A binder to this site has to cover exposed nonpolar side chains and pay for the water it strips from the charged and polar groups among them. The target is a cyclic-phosphate processing receiver domain-containing protein from Oerskovia, and the binder is a 64-residue minibinder. Nothing here has been assayed: the structures and all effects on binding are computed predictions.

Target sequence: MIPRLPEPLLRDVLLIDDLRVFRQTVPVSVARTSGSGLGLLRAGVAAGHRWEQVWLDHDLGDLTGVEDTIGPVVDWLCEQAATGSPVAVGIVVVHTTNAPAGASMVRVLSAAGFRVVRAHAADYLDVDPDLYEAATGHRPRD

Starting binder: MAERPSKEGQSPGYETLGDYTAEEVKNMTEEELKKFSPEELEEILRFREIMRKIEERERREGRR

Here is the predicted structure of the unmutated complex.
């Protein structure tokens, strides 16, 4: 199976989140898994792309129940920075509700040289109703 | 309301973003912004511009 690359979808903002979208439809690159997130980040490097913002959740398996976290993405970002070739990102936004993971991500990414802020996801993001319904067979609850 | 001048005695150490939330960055006053290095400030301003564009589209005015 060859995944369909979302060609020209290297937008200014990358969102890596298994469930949510920005409340408004904005031109955002979206990855629902750590693997897809890495794929977009690598495509960005290959294209010479600069992300204005990269939004990172920690727990990426909540919808499907399949174990997946942001760990591989954070590790890779730090590895690239350590080799002197950091991914070009304006500001990294850590929006996970997993407070201990969020604090760790801020520390690790800041130490690697990224500009990092935290965000409360509920201030900016909503559950994608179509994705939730497709995965669960139910409409999202309030 | 008395304005306390914090412009003198600028800290030799610049503020860093890791202690802030996105909401806090969006709402920084001019005085708060001056605490960041010129390099950081440039990135903060770009961040705020992007967030403003997102909020514009949130008002469903896409305008095209």
């Amino acid at each position: 199976m060859i995944p369909r690359l979302p060609e020209p979808l290297l937008r200014d903002v990358l969102l890596i989140d298994d469930l949510r979208v920005f409340r408004q439809t904005v031109p955002v690159s979206v990855a629902r898994t750590s693997g897809s997130g890495l794929g977009l980040l690598r495509a960005g490097v290959a294209a010479g792309h600069r992300w204005e913002q990269v939004w990172l959740d920690h727990d990426l398996g909540d919808l499907t129940g399949v174990e997946d976290t942001i760990g591989p993405v954070v590790d890779w970002l730090c590895e690239q920075a350590a080799t002197g070739s950091p991914v070009a990102v304006g500001i990294v936004v850590v929006h996970t509700t997993n407070a201990p993971a969020g604090a760790s991500m801020v520390r690790v990414l800041s130490a690697a040289g990224f500009r990092v802020v935290r965000a409360h996801a509920a201030d900016y993001l909503d559950v994608d109703p179509d994705l939730y319904e497709a995965a669960t067979g139910h409409r999202p609850r309030d | 309301m008395a304005e306390r001048p914090s412009k003198e005695g600028q800290s030799p150490g610049y503020e860093t973003l890791g202690d802030y939330t996105a909401e806090e960055v969006k709402n920084m006053t001019e005085e708060e912004l001056k605490k960041f290095s010129p390099e950081e400030l440039e990135e903060i301003l770009r961040f705020r511009e992007i967030m403003r564009k997102i909020e514009e589209r949130e008002r469903r005015e896409g305008r095209r």

The binder meets the target with a loop, the start of its first helix, and its third helix. Each mutant is compared with the baseline, the best design so far, which is initially the starting binder. Changes always name binder residues.

## Mutant 1

Q: Claim: E40W/F47Y is predicted to bind better than the baseline. Agree or disagree?

A: Disagree; it is predicted to bind far worse. In the baseline's third helix, E40 forms a salt bridge with target R115, and F47 rests against target Q53 and I91. Tryptophan removes the charge, while tyrosine adds a hydroxyl that may be costly to bury. The mutant has no reliable modelled placement, so either could be responsible.

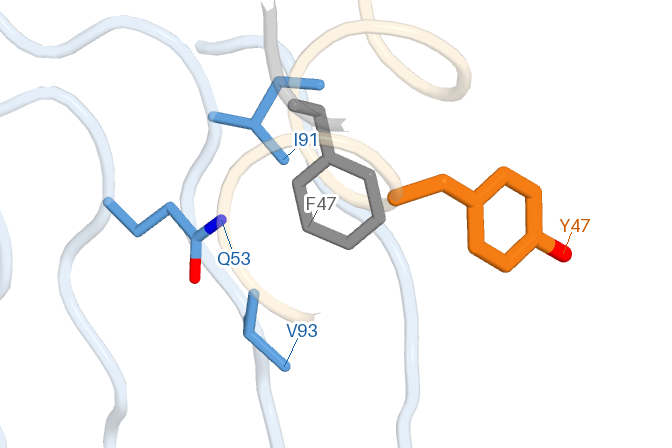
F47Y laid onto the baseline's pose near target Q53, I91 and V93, with the old side chain gray, the new one orange and target residues blue. In every panel, a dashed line is a polar contact in that particular model; the text counts only contacts that most of the models share.

## Mutant 2

Q: Could G18S/M51Q boost the binder's predicted affinity?

A: No, predicted affinity falls sharply. In the loop, S18 keeps glycine's backbone hydrogen bond to target V116. In the third helix, M51 lies against target W55 and Y124, whereas glutamine only grazes target Q53 and W55. Binder E40 also loses its salt bridge. Putting a polar amide beside aromatic rings is a plausible cause, though it is not tested alone.

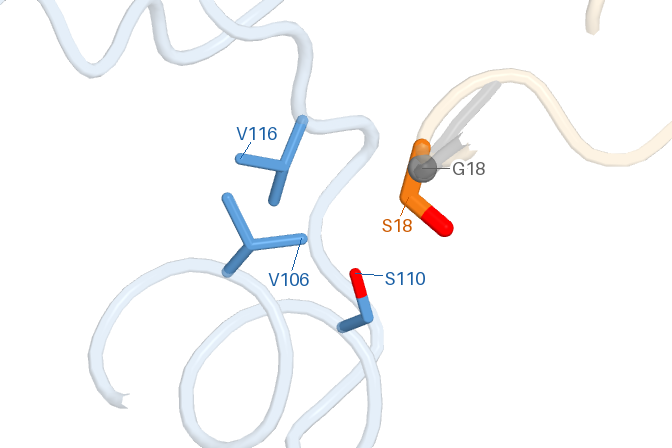
G18S near target V106, S110 and V116.

## Mutant 3

Q: Can you tell whether E40Y/I50V damages the interface?

A: Yes, predicted binding suffers badly. Y40 still touches target R115 but cannot form a salt bridge. V50, in the third helix, keeps isoleucine's contacts with target E52 and Q53 using one carbon fewer. A new backbone hydrogen bond between binder D19 and target R118 apparently cannot offset the lost charge, the lost bulk, or both.

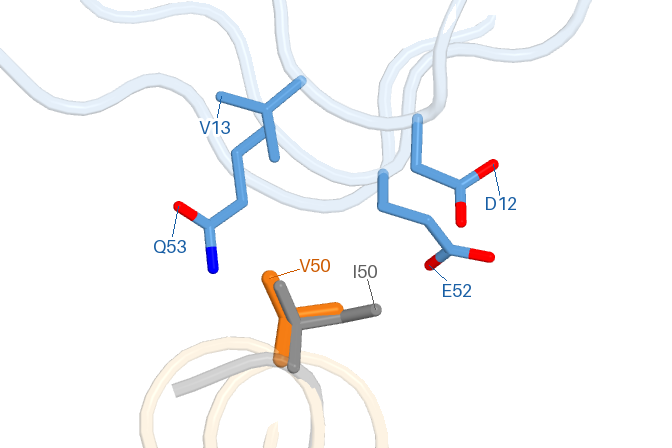
I50V near target V13, E52 and Q53.

## Mutant 4

Q: What is the expected binding outcome of E43D/E58L?

A: Binding is expected to be much diminished. Both positions are in the third helix, where E43 pairs with target R50 and touches target R115, and E58 meets target Q24. Aspartate keeps the charge but shortens its reach, and leucine offers the glutamine no polar partner. These explanations remain guesses, since the model cannot place the mutant with confidence.

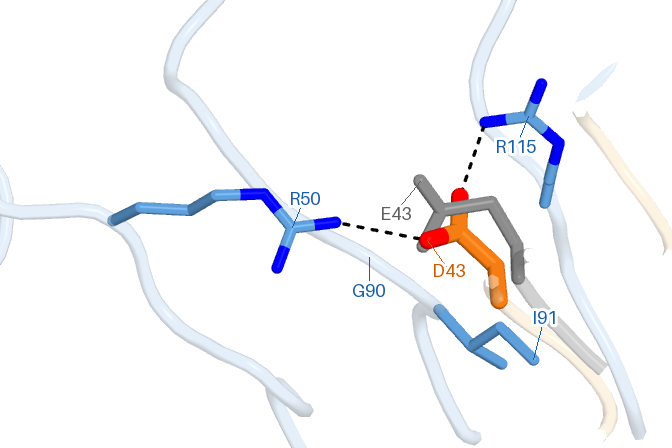
E43D near target R50, I91 and R115.

## Mutant 5

Q: Does E43S/I54V make this a weaker binder in the model?

A: Yes, it is predicted to be much weaker. Serine cannot replace the salt bridge from E43 to target R50, and valine trims I54, which touches target V26 from farther along the same helix. No dependable complex emerges, perhaps because both changes take material out of the interface.

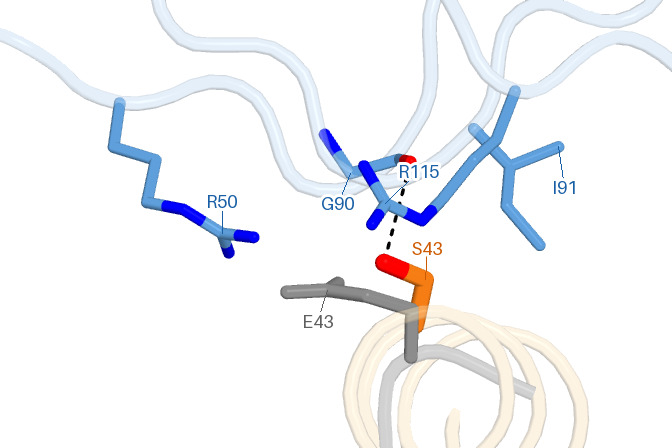
E43S near target R50, I91 and R115.

## Mutant 6

Q: Claim: L17Y/E58D improves predicted binding. Agree or disagree?

A: Disagree; computed binding is far worse. The loop's L17 nestles against target I91, R115 and V117, where a rigid ring may fit poorly. Aspartate shortens the side chain facing target Q24. With the mutant's position uncertain, the two effects cannot be separated.

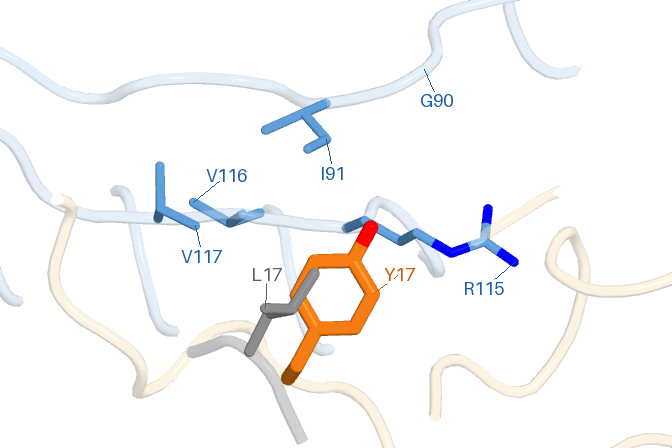
L17Y near target I91, R115 and V117.

## Mutant 7

Q: Could E43L/F47I strengthen predicted binding?

A: No, it is predicted to reduce binding greatly, and the model finds no convincing arrangement. Leucine gives up the charge pairing with target R50. Isoleucine keeps position 47 nonpolar but replaces the flat ring beside target Q53 and I91 with a smaller, branched group. Hydrophobicity alone seems insufficient here.

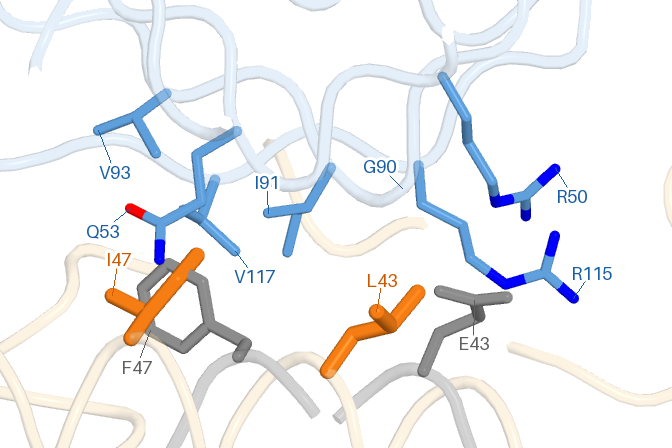
E43L/F47I near target R50, Q53, I91 and R115.

## Mutant 8

Q: Does R46H/F47T harm the interface?

A: Yes, binding is expected to suffer severely. R46, in the third helix, forms a salt bridge with target E52, although it also lies near the like-charged target R50. A short, mostly neutral histidine would remove both attraction and repulsion, and threonine would cover less of target I91 than F47 does. The modelled complex is too uncertain to confirm either effect.

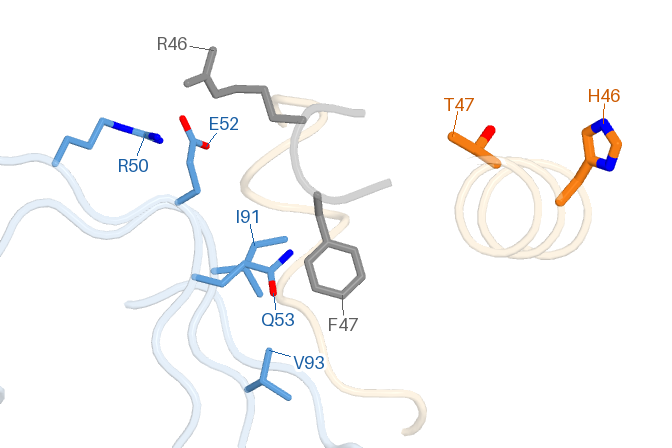
R46H/F47T laid onto the baseline's pose near target R50, E52, Q53 and I91.

## Mutant 9

Q: What is the expected effect of E39R/F47N?

A: Far weaker binding is predicted. E39, in the third helix, pairs with target R115, so arginine would turn attraction into repulsion. Asparagine puts a small polar group where the ring meets target I91. Either could explain why the mutant has no trustworthy placement.

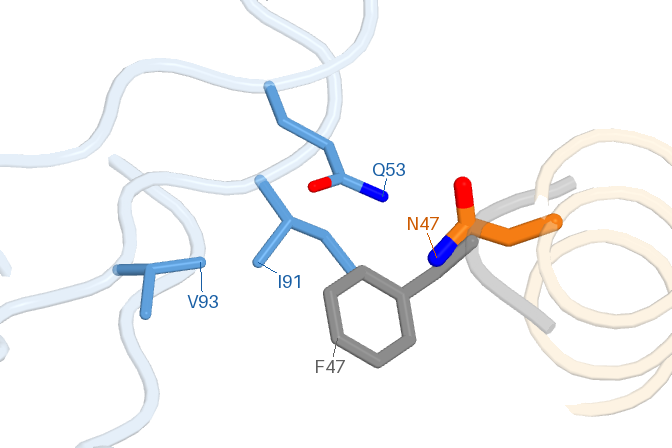
F47N laid onto the baseline's pose near target Q53, I91 and V93.

## Mutant 10

Q: Is F47H/R57Q expected to weaken the binder?

A: Yes, greatly, according to the prediction, which leaves its position unresolved. R57, late in the third helix, only brushes target Q24 and T25, so suspicion falls on position 47. Histidine keeps a ring there, but a smaller and more polar one. Every replacement of F47 so far accompanies a large loss, though always with a second change.

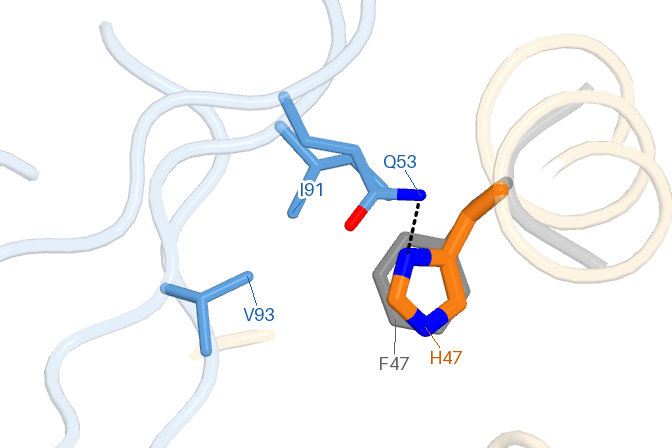
F47H near target Q53, I91 and V93.

## Mutant 11

Q: Claim: T21Y/E43Y is a better binder in the model. Agree or disagree?

A: Disagree; it is predicted to bind worse. In the loop, Y21 extends threonine's contact with target R118 to A119 and H120. Y43 gives up the salt bridge to target R50 and lies against target G90, I91 and R115. The added contact does not pay off, and it is unclear which change is at fault.

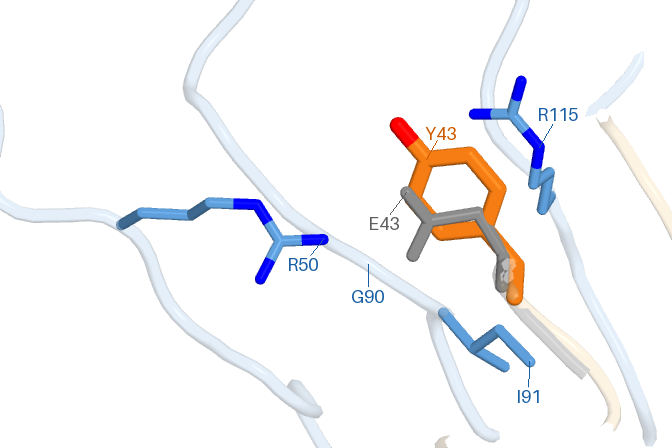
E43Y near target R50, G90, I91 and R115.

## Mutant 12

Q: Could L17F/R46Y raise computed affinity?

A: No, predicted affinity drops steeply. Phenylalanine changes the shape presented to target I91, R115 and V117, while tyrosine removes the positive partner of target E52. The model settles on no clear complex, so poor fit and lost charge both remain possible.

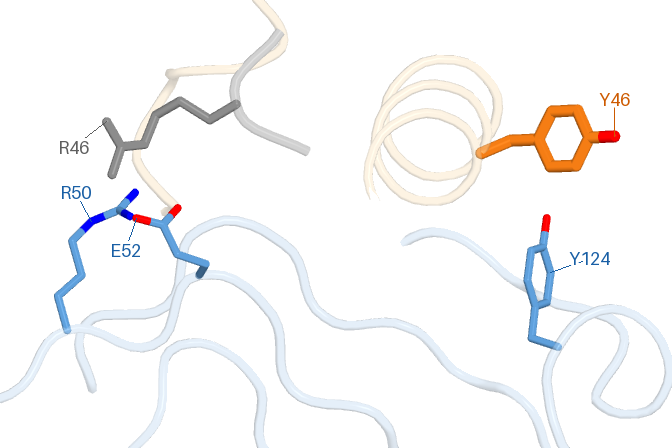
R46Y laid onto the baseline's pose near target R50, E52 and Y124.

## Mutant 13

Q: Can you tell whether G18S/I50F damages the interface?

A: No, it is predicted to benefit binding, and this mutant becomes the baseline. I50 touches only target E52 and Q53, but F50 reaches a largely nonpolar patch of target V13, F22, V26, V28, Q53 and W55. S18 retains the backbone bond to target V116. Binder E43 gains contact with target G90 and I91, and F47 with target V93.

Binder Y20 loses its backbone bond to target R118, E40 its salt bridge, and M51 its contact with target W55. Filling the patch plausibly outweighs these losses. G18S also appears in the much poorer mutant 2, which points toward I50F without isolating it.

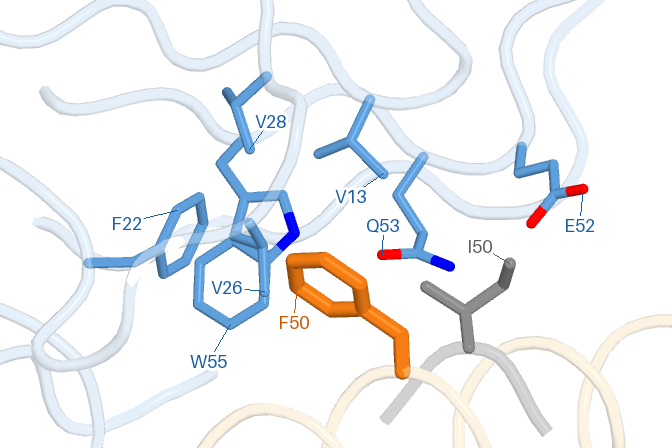
I50F near target V13, F22, V26, V28, Q53 and W55.

## Mutant 14

Q: What is the expected binding outcome of L17I/V25Y?

A: Diminished binding is expected. Y25, in the first helix, makes fuller contact with target V117 than valine does, but I17 loses leucine's contact with that residue. Binder S18 trades its backbone-to-backbone bond with target V116 for a side-chain one, and E23 loses its hydrogen bond to target Y124. The salt bridge to target R115 shifts from binder E39 to E40. Either change might be unsettling the loop.

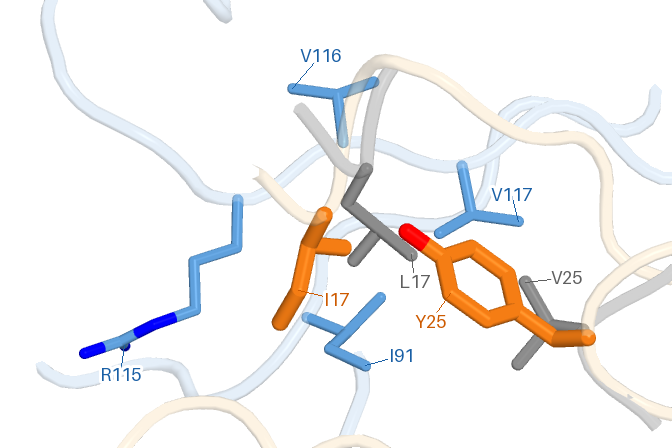
L17I/V25Y near target I91, R115, V116 and V117.

## Mutant 15

Q: Does E43Y/R57H make this a weaker binder in the model?

A: No, predicted binding is about unchanged, and the baseline stays. Y43 forfeits the salt bridge to target R50 but keeps the contacts with target G90, I91 and R115. H57 meets target Q24 more fully than arginine does and hydrogen-bonds to the backbone of target R23. Gains may balance losses, or that salt bridge may matter little in this baseline.

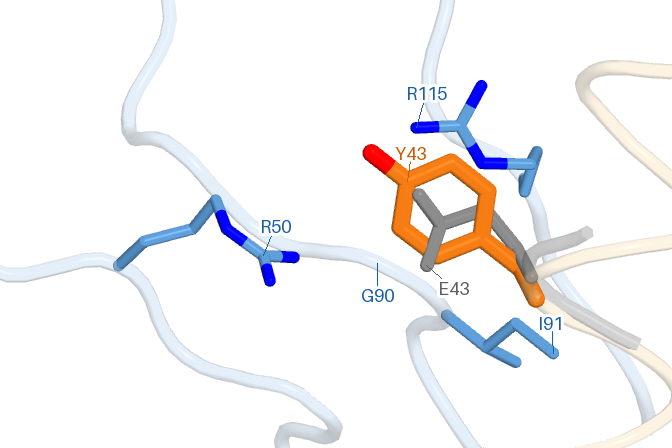
E43Y near target R50, G90, I91 and R115.

## Mutant 16

Q: Claim: E43W/I54F is predicted to outperform the baseline. Agree or disagree?

A: Agree, it is predicted to bind better, and both changes carry forward. W43 gives up the salt bridge to target R50 but spreads across target E52, G90, I91 and R115. F54 keeps isoleucine's current contacts with target F22 and Y124 and adds target R23 and Q24. Binder R46 no longer sits near target R50, while binder A22 and E23 lose their interactions with target Y124. Broader coverage by the rings is a reasonable explanation, but neither earns the credit alone.

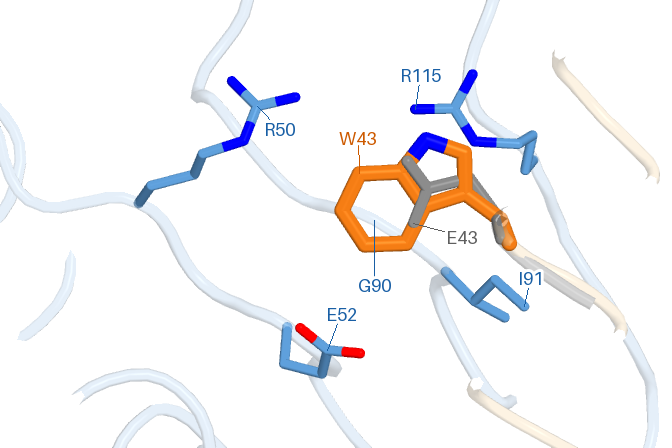
E43W near target R50, E52, G90, I91 and R115.

## Mutant 17

Q: Could E39T/K53Y boost modelled affinity?

A: No, it is predicted to reduce binding. Position 39 now has no persistent target contact with either side chain. K53, in the third helix, skims target L10, Q24 and V26, whereas tyrosine rests on target L5. Binder S18 loses a hydrogen bond it makes in the baseline to target S110, but binder Y20, A22 and E23 recover earlier interactions. These contacts do not clearly explain the decline.

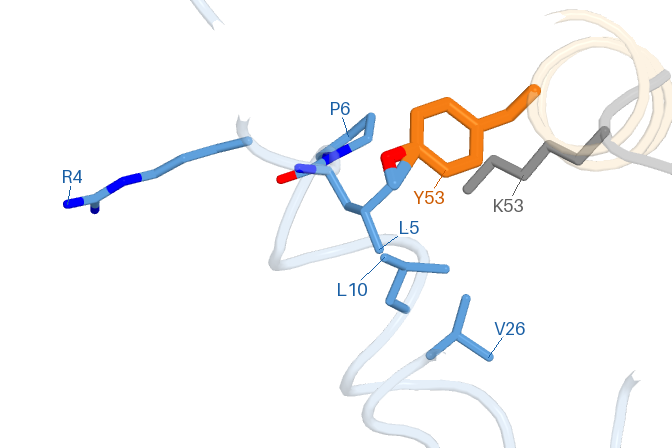
K53Y near target L5, L10 and V26.

## Mutant 18

Q: Is L17W/E40Y bad for the interface?

A: Yes, predicted binding suffers. W17 keeps leucine's contacts with target I91, R115 and V117 and hydrogen-bonds to the backbone of target V116. Binder S18 loses its own backbone bond there, although Y20 regains one to target R118. Y40 makes only glancing contact with target R115, less than glutamate does. A displaced loop or the missing negative charge could account for the loss.

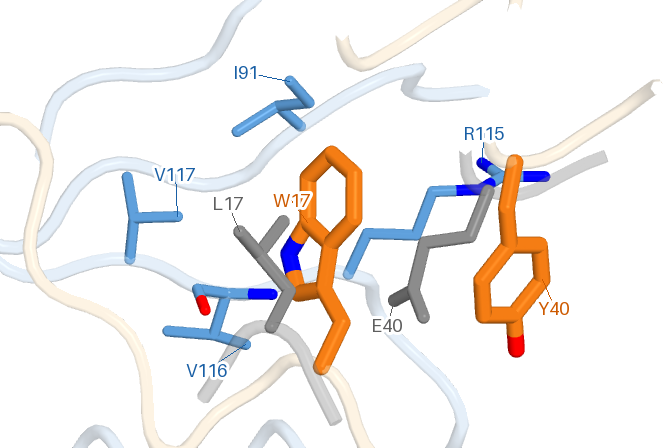
L17W/E40Y near target I91, R115, V116 and V117.

## Mutant 19

Q: What is the expected binding outcome of E24Q/W43F?

A: Binding is expected to be about unchanged, so the baseline stays. Position 24, in the first helix, makes no lasting target contact as either residue. F43 loses tryptophan's contact with target E52 but still covers target G90, I91 and R115, and binder L17 loses touch with target V116. The smaller ring appears to be enough.

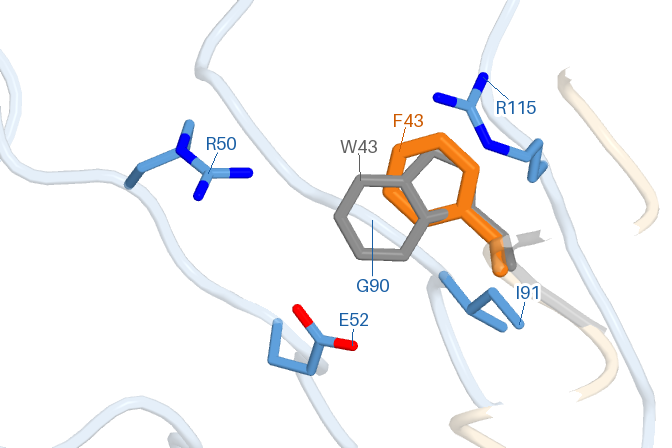
W43F near target R50, E52, G90, I91 and R115.

## What the target wants

The best design is mutant 16, which carries G18S/E43W/I50F/I54F. It is predicted to bind far better than the starting binder, with a confidently modelled interface.

Final binder: MAERPSKEGQSPGYETLSDYTAEEVKNMTEEELKKFSPEELEWILRFREFMRKFEERERREGRR

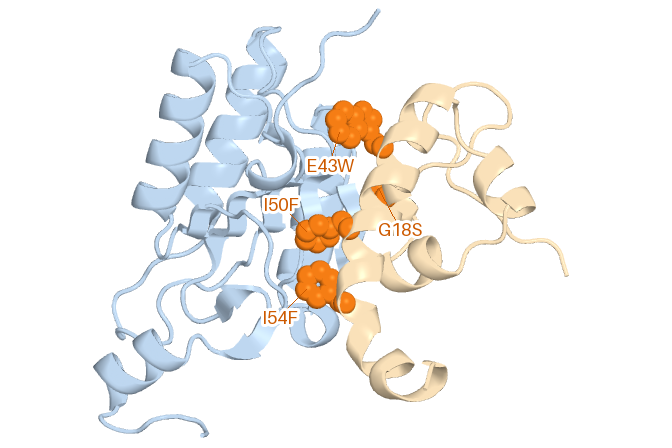
The final complex, with the target pale blue, the binder pale orange and side chains that differ from the start as orange spheres.

The predictions favor a row of aromatic side chains along the binder's third helix, though paired changes leave individual contributions uncertain. Phenylalanine suits position 47 against target I91, V93 and V117, position 50 against target F22, V26 and W55, and position 54 against target F22 and Y124. Position 43 accepts tryptophan or phenylalanine over target G90, I91 and R115. Around these rings, the favored design keeps binder M51 against target Y124, binder R46 paired with target E52, and binder E40 beside target R115.

The predictions also favor preserving the backbone hydrogen bonds from binder S18 to target V116 and from binder A22 to target R118, with leucine at binder position 17. They argue against smaller or more polar side chains at positions 47 and 51, trimming positions 50 and 54, and rings at positions 17 and 40. Added bulk appears useful only where it fits the target's surface.